Replacing residues in a minibinder against a SnoaL-like protein

A tyrosine on a loop was the only aromatic residue in the site. Beside it ran strands rich in valine and threonine, edged by loops with exposed backbone. The target was a SnoaL-like domain-containing protein, and the binder was an 83-residue minibinder that faced it with its second and third helices.

Target sequence: MDALTRTLKATIEAADHAITAEDFDELMKFYADDATLVVKPGLTVTGKDSIRRAFVAIAEHFNHSIVVRQGEMQVIPGADVALVVMETLLQATDKVGDKIEISRKATYVFRFIADQWLCAVDNSYGTTLLDNIVEP

Starting binder: DDELIEELRRLLEILERLMREMEDEDDDESVRSLIRMLRLEGYVARSFLRSGNGDESYKRILIKVLRELIQQFREELERIRDN

Here is the predicted structure of the unmutated complex.
Amino acid sequence: MDALTRTLKATIEAADHAITAEDFDELMKFYADDATLVVKPGLTVTGKDSIRRAFVAIAEHFNHSIVVRQGEMQVIPGADVALVVMETLLQATDKVGDKIEISRKATYVFRFIADQWLCAVDNSYGTTLLDNIVEP
Amino acid sequence: DDELIEELRRLLEILERLMREMEDEDDDESVRSLIRMLRLEGYVARSFLRSGNGDESYKRILIKVLRELIQQFREELERIRDN
Repeated sequence: MDALTRTLKATIEAADHAITAEDFDELMKFYADDATLVVKPGLTVTGKDSIRRAFVAIAEHFNHSIVVRQGEMQVIPGADVALVVMETLLQATDKVGDKIEISRKATYVFRFIADQWLCAVDNSYGTTLLDNIVEP
Repeated sequence: DDELIEELRRLLEILERLMREMEDEDDDESVRSLIRMLRLEGYVARSFLRSGNGDESYKRILIKVLRELIQQFREELERIRDN
């Protein structure tokens, strides 16, 4: 595993830990200031404030039970950018105790900014699990 | 090899055209967010092409990602135009 891949894996694992712990202030350190997140088809948000609110809504929807893990990872390096294709494993428990497990492909675009790699695009397209996450 | 690079260039041209089409549509925050995402994805593809990296695995992965993004963005554009 090369140095770039090790670095990006560590930052994604830190983000996964923050999501699982619902430490969304810590999670925002993963994102660039102007990052975009695809919440669901038709709803894409920009900026740390909007992304944070999206994660709060997601956590509430799943009754604070989300655990995120990553599977296979592929990194396509660029000069000051990198594309990551990552299998994402999401686990949650609904309000009646039934376990939900989903594996899906996500893409991240990372930018190298101020000596660190920050996520600029978080695109988990094609998931229907989040279709009901709306502002009222 | 040259076929994969030609396909990457073709897909990049399609992405750039989609970005221009979205810029012509309704100017809400979600549309602007999609345009920002599309611009950065295009930058990734151009950065890879500029690097001269001949790795076939990277080319094939990038082709797959760009095809999926094009489909995703076409669906988003249809959604915008239907509203």

All structures and binding effects described here were computed, and none was measured. Each design was built from, and compared with, the best one so far, called the parent sequence.

1. E41F, S57K and Y58K gave a predicted gain. On the binder's second helix, Glu41 had only grazed the target's Leu83, Thr107, Val109 and Val121, whereas Phe41 rested against them. On the third helix, Lys58 kept the tyrosine's contacts with target Ile76 and Pro77 and added a hydrogen bond to the Val75 backbone, while Lys57 merely brushed target Gln74. Trading a charge for a ring on a greasy patch probably helped, though no replacement was tested alone. All three were carried forward.

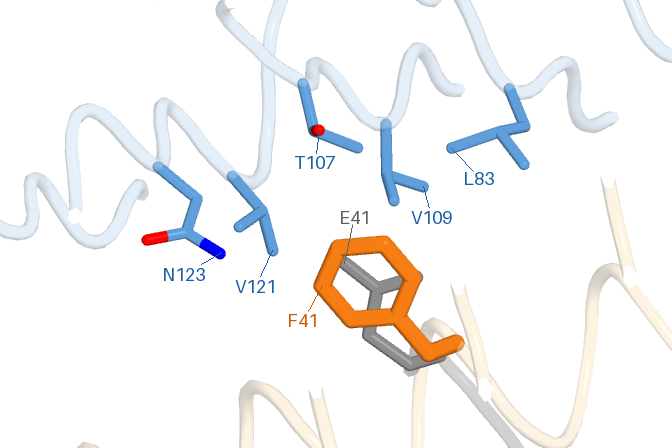
E41F beside target Leu83, Thr107, Val109 and Val121, with the old side chain gray, the new one orange and target residues blue. Each close-up shows one of several predicted models, with close polar atoms joined by dashes; the discussion ignores those that don't recur across predictions.

2. With V65G and R79M, predicted binding was much weaker. Binder Val65 had leaned on target Leu83, and glycine left that contact empty, while Met79 reached target Pro41 just as arginine had. Glycine, which also tends to destabilize helices, seemed the likelier cause.

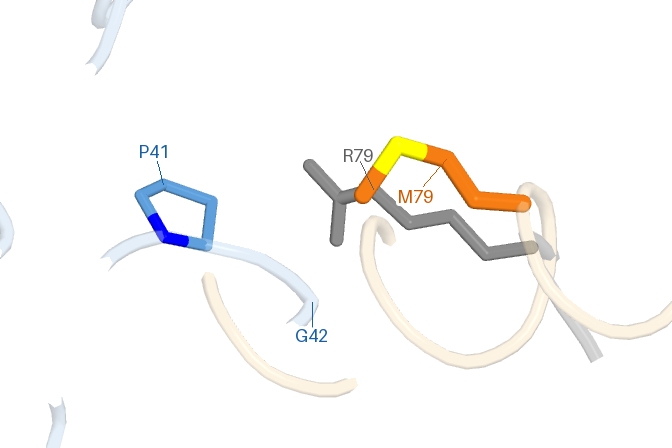
R79M near target Pro41 and Gly42.

3. L40A, F41L and F48W brought a large predicted loss. In the binder, Leu41 retained only target Val109 from the phenylalanine's patch, and Ala40 touched Val109 in place of Val121. Trp48 still met target Ile76 and Pro77. Shrinking two neighboring side chains plausibly left the strands poorly covered.

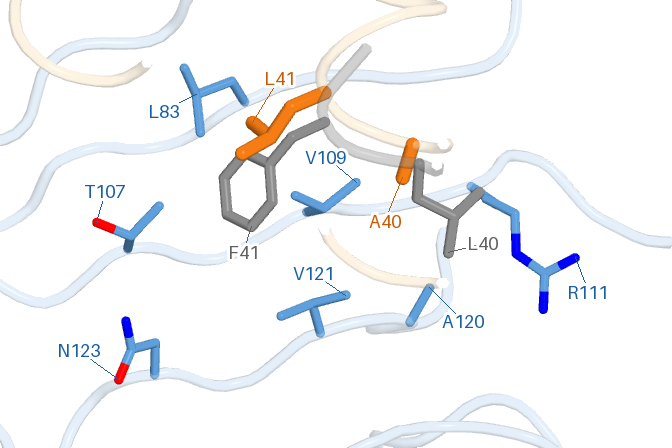
F41L and L40A over target Leu83, Thr107, Val109 and Val121.

4. F48D, I61V and E75D left predicted affinity about unchanged. The binder's Asp48 hardly reached target Ile76, Val61 kept Ile76 but lost Gln74, and Asp75 gave up a hydrogen bond to target Tyr125. Those lost contacts apparently mattered little, and the parent sequence stayed.

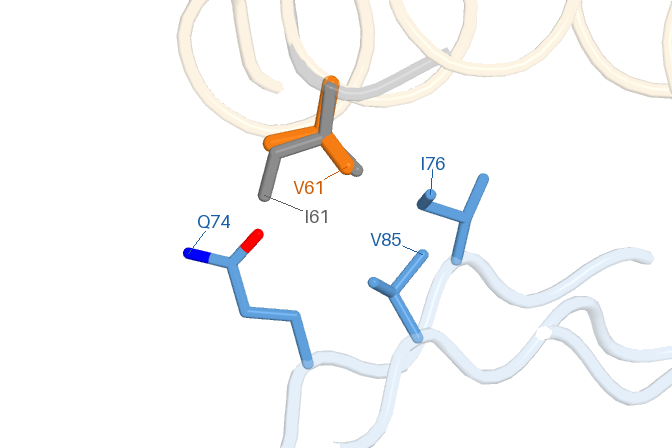
I61V beside target Gln74, Ile76 and Val85.

5. The design with F48R, V65K and Q72H underperformed badly in silico. It could not be placed reliably on the target, so its contacts were unknown. In the parent sequence, Phe48 and Val65 had lain on nonpolar target residues, and Gln72 had hydrogen-bonded to target Asn123. Burying a lysine near target Leu83 could have been costly, but that remained an inference.

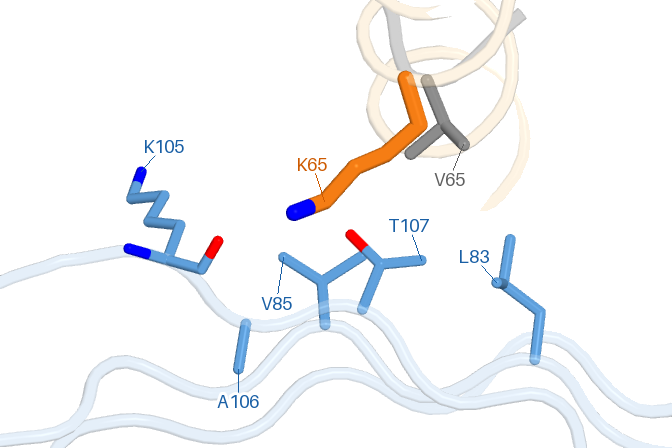
V65K, laid onto the parent sequence's pose, near target Leu83, Val85, Lys105 and Thr107.

6. Computed binding went up with S30N and M37A. On the second helix, Asn30 formed a hydrogen bond to the backbone of target Thr44, where serine had made no lasting contact. Ala37 kept target Val121 and let go of Val38. Meanwhile, binder Ser33 settled against target Thr44 and Val45, and binder Arg36 against Asp34. The smaller side chain may have let the helix sit more snugly, or the new bond may have steadied it. This design became the parent sequence.

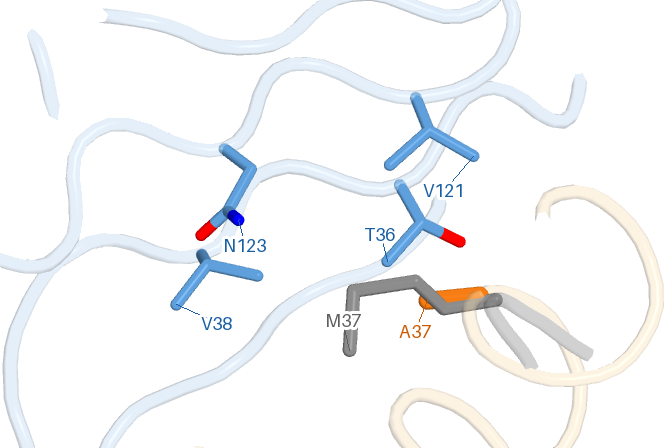
M37A facing target Thr36, Val38, Val121 and Asn123.

7. E75D and R79I made no real difference to predicted binding. Neither acid at binder position 75 held a lasting contact, and Ile79 lay against target Pro41 and Gly42, much as arginine had against Pro41. This tolerance pointed further toward the glycine as the problem in design 2. Neither replacement was kept.

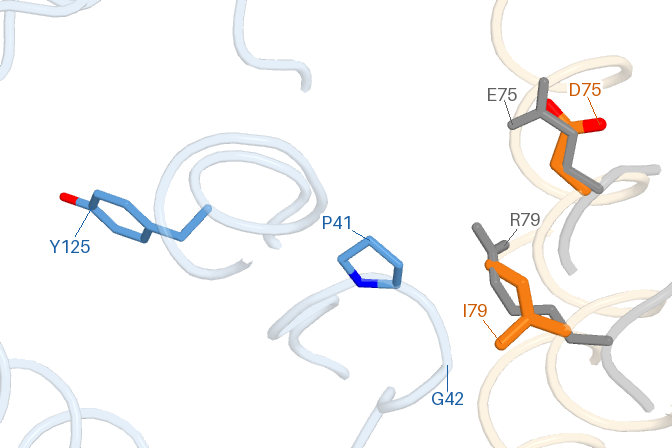
R79I and E75D near target Pro41, Gly42 and Tyr125.

8. Predicted affinity was far lower with S33W, F48L and L62Q. Binder Ser33 had hydrogen-bonded to target Thr46, but tryptophan reached toward Thr36, Val38, Val121 and Asn123. The whole binder shifted, and its Asn30 traded the target's Thr44 backbone for that of Gly42. Leu48 only skimmed target Ile76, while Gln62 met it and bonded to the Val75 backbone. The bulky ring may have forced a poorer fit despite the new contacts.

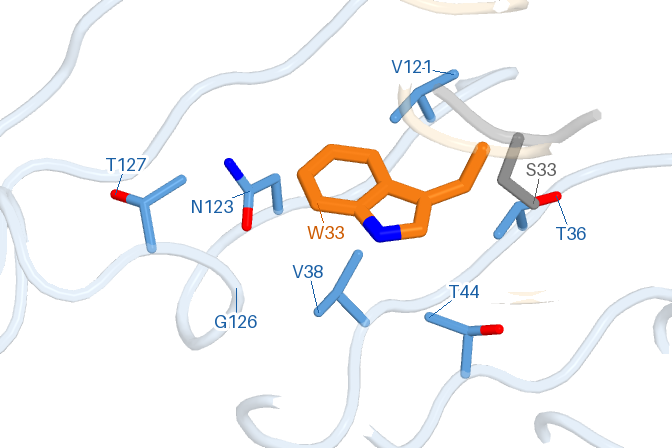
S33W, with the old binder laid onto the new pose, among target Thr36, Val38, Thr44, Val121 and Asn123.

9. N30D, A37V and K57M produced a predicted loss. The binder's Asp30 lost the bond to the target's Thr44 backbone, perhaps because aspartate lacks asparagine's donor group. Val37 added target Thr36, yet binder Ser33 and Leu34 came away from Thr44, as though the helix had been nudged outward. Met57 made no lasting contact.

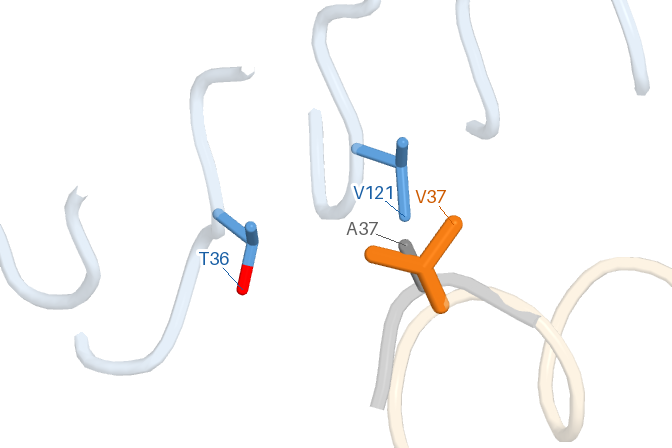
A37V next to target Thr36 and Val121.

10. Computed binding went down sharply with I61V and E76K. Binder Glu76 had rested on target Pro41 and hydrogen-bonded to the Gly42 backbone, whereas lysine scarcely reached that loop. Val61 again lost target Gln74, and the salt bridge from binder Arg36 to target Asp34 disappeared. Since I61V had been tolerated in design 4, the charge reversal was the stronger suspect.

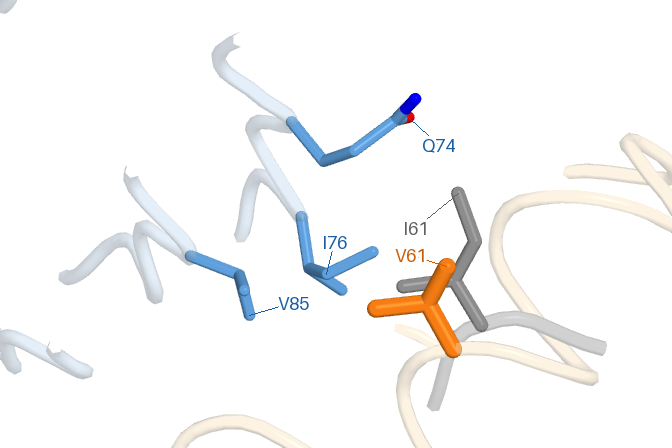
I61V alongside target Gln74, Ile76 and Val85.

11. K58F and Q72Y underperformed the parent sequence in silico. Binder Phe58 still covered target Ile76 and Pro77, but lost the bond to the Val75 backbone. Tyr72 lay against target Val38 and Tyr125 without glutamine's bond to Asn123. Both rings preserved nonpolar contact at the expense of a hydrogen bond, which may have been a poor trade.

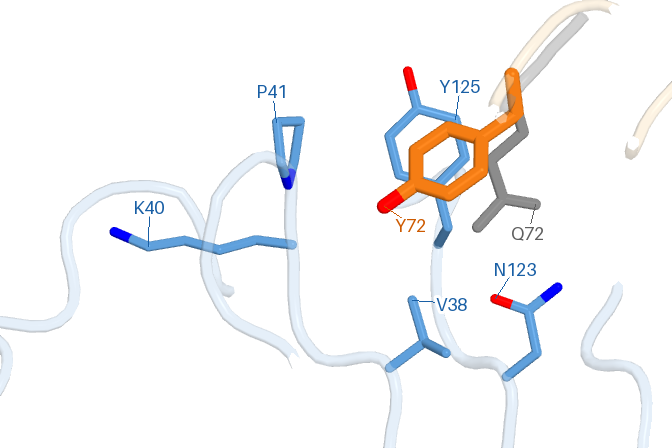
Q72Y near target Val38, Asn123 and Tyr125.

12. A large predicted loss followed R36K, F48A and L62H. The binder's Lys36 kept the salt bridge to target Asp34 but lost arginine's snug fit against Asp34 and Thr46. Ala48 drew back from target Ile76 as His62 moved onto it, and binder Ser47 lost its bond to the target's Ala79 backbone. With changes at both ends of the interface, no single cause stood out.

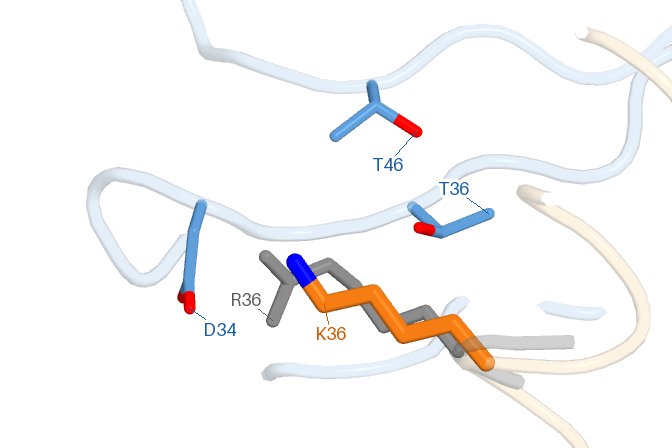
R36K beside target Asp34, Thr36 and Thr46.

13. With L69V, E75L and E76N, predicted binding held roughly steady. In the binder, Val69 gave up a faint contact with target Asn123, Leu75 stayed clear of the target, and Asn76 only brushed the loop. The bond to target Gly42 was thus apparently dispensable, as was binder Lys58's bond to Val75, which also vanished. The parent sequence was retained.

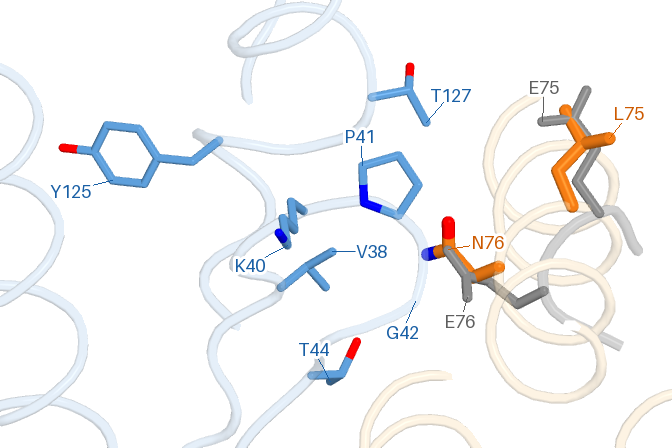
E76N and E75L near target Pro41, Gly42, Thr44 and Tyr125.

14. L40H and E76D performed about level with the parent sequence in silico. Binder His40 spread across target Val109, Arg111, Ala120 and Val121, where leucine had met Val121. Asp76 preserved the bond to the target's Gly42 backbone. The broader contact brought no predicted gain, and neither replacement was carried forward.

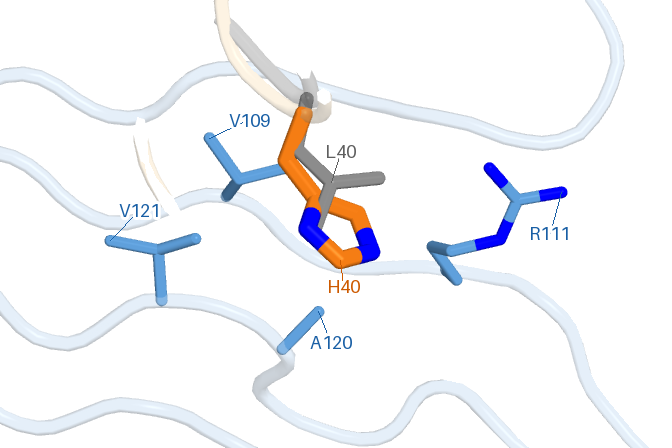
L40H against target Val109, Arg111, Ala120 and Val121.

15. Predicted binding was weaker with S33W, K57W and R79W. This time the binder's Trp33 lay against target Asp34 and Thr46, again without serine's hydrogen bond, and binder Arg36 came close to the like-charged target Arg111. Trp57 bonded to target Gln74, and Trp79 covered Pro41 and Gly42. Crowding at position 33 may have outweighed those additions.

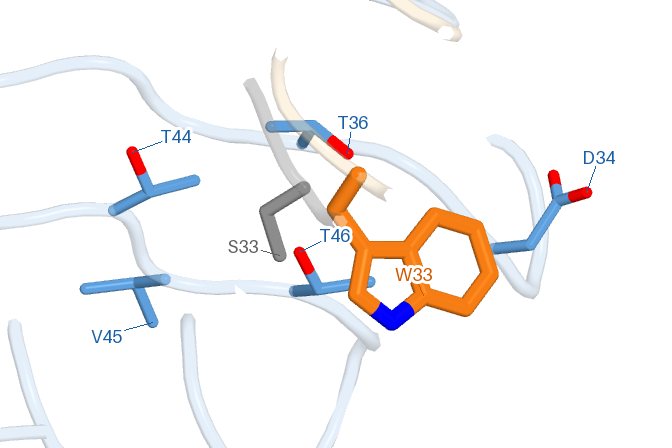
S33W beside target Asp34, Thr44, Val45 and Thr46.

16. S33D, L40T and E76Q lowered predicted affinity. Binder Asp33 kept the bond to target Thr46 but lost Val45, and it brought a negative charge to the region around target Asp34. Thr40 touched target Val109 and Val121, while Gln76 met Pro41 and Tyr125 without bonding to Gly42. Several small costs may have added up.

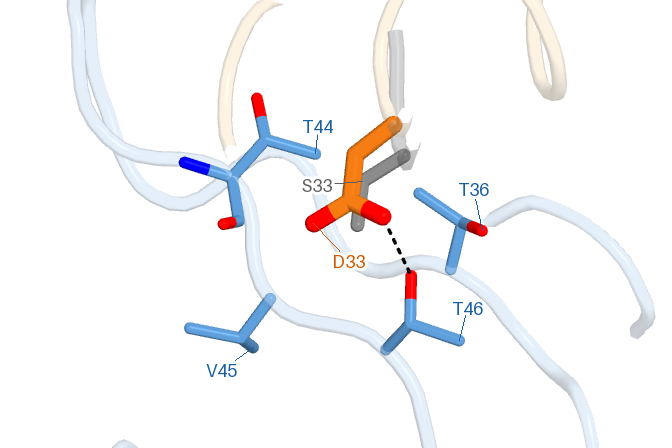
S33D near target Thr36, Thr44, Val45 and Thr46.

17. For S33H and F48I, computed binding went down steeply. Binder His33 kept serine's contacts, including the bond to target Thr46, and Ile48 still met target Ile76. Binder Val44 slipped from target Ala82 and Leu83 toward Val109. These modest changes did not explain so large a loss.

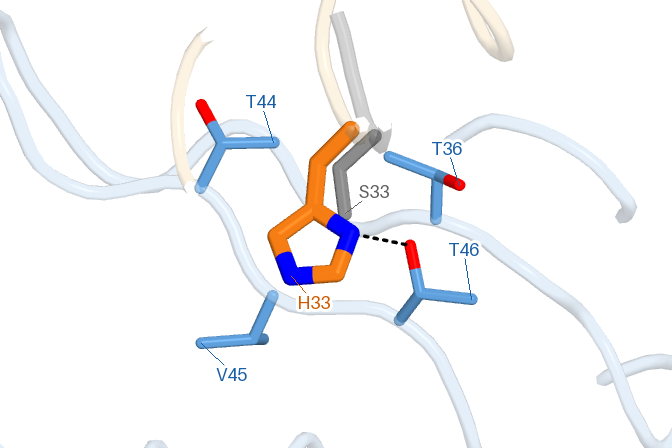
S33H next to target Thr36, Thr44, Val45 and Thr46.

The best overall was design 6, which carried S30N, M37A, E41F, S57K and Y58K. It outperformed the starting binder in silico, and its interface was predicted with confidence.

Final binder: DDELIEELRRLLEILERLMREMEDEDDDENVRSLIRALRLFGYVARSFLRSGNGDEKKKRILIKVLRELIQQFREELERIRDN

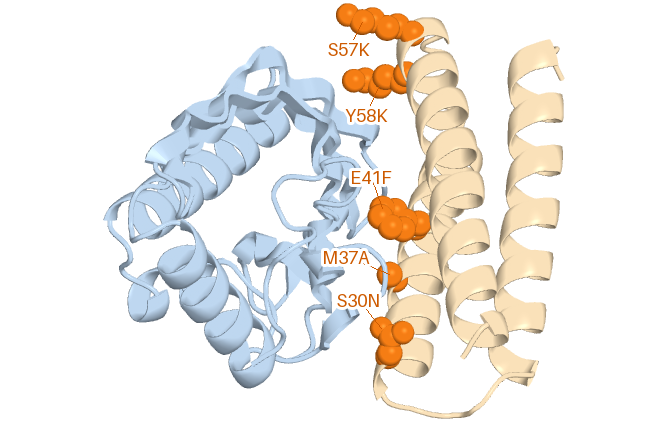
The final complex, with the target pale blue, the binder pale orange and side chains that differ from the start as orange spheres.

Because the replacements came in groups, the lessons for individual positions remained inferences. At the center, the predictions favored nonpolar cover for target Leu83, Thr107, Val109 and Val121: phenylalanine at binder position 41, supported by Val44 and Val65, with leucine or histidine at 40. Along target Thr44 to Thr46, they favored a hydrogen-bond donor at binder position 30, serine at 33 and alanine at 37, with Arg36 reaching target Asp34.

Elsewhere, the favored binder used Gln72 to meet target Asn123 and Tyr125, and Lys58 to lie along target Ile76 and Pro77. Binder positions 75 and 79 were permissive, 76 accepted an acid or asparagine, and 48 accepted aspartate, although its other replacements all came in much weaker designs by prediction. The predictions argued against anything larger than serine at 33, smaller side chains at 40 and 41 together, glycine or lysine at 65, polar residues at 62 and a positive charge at 76.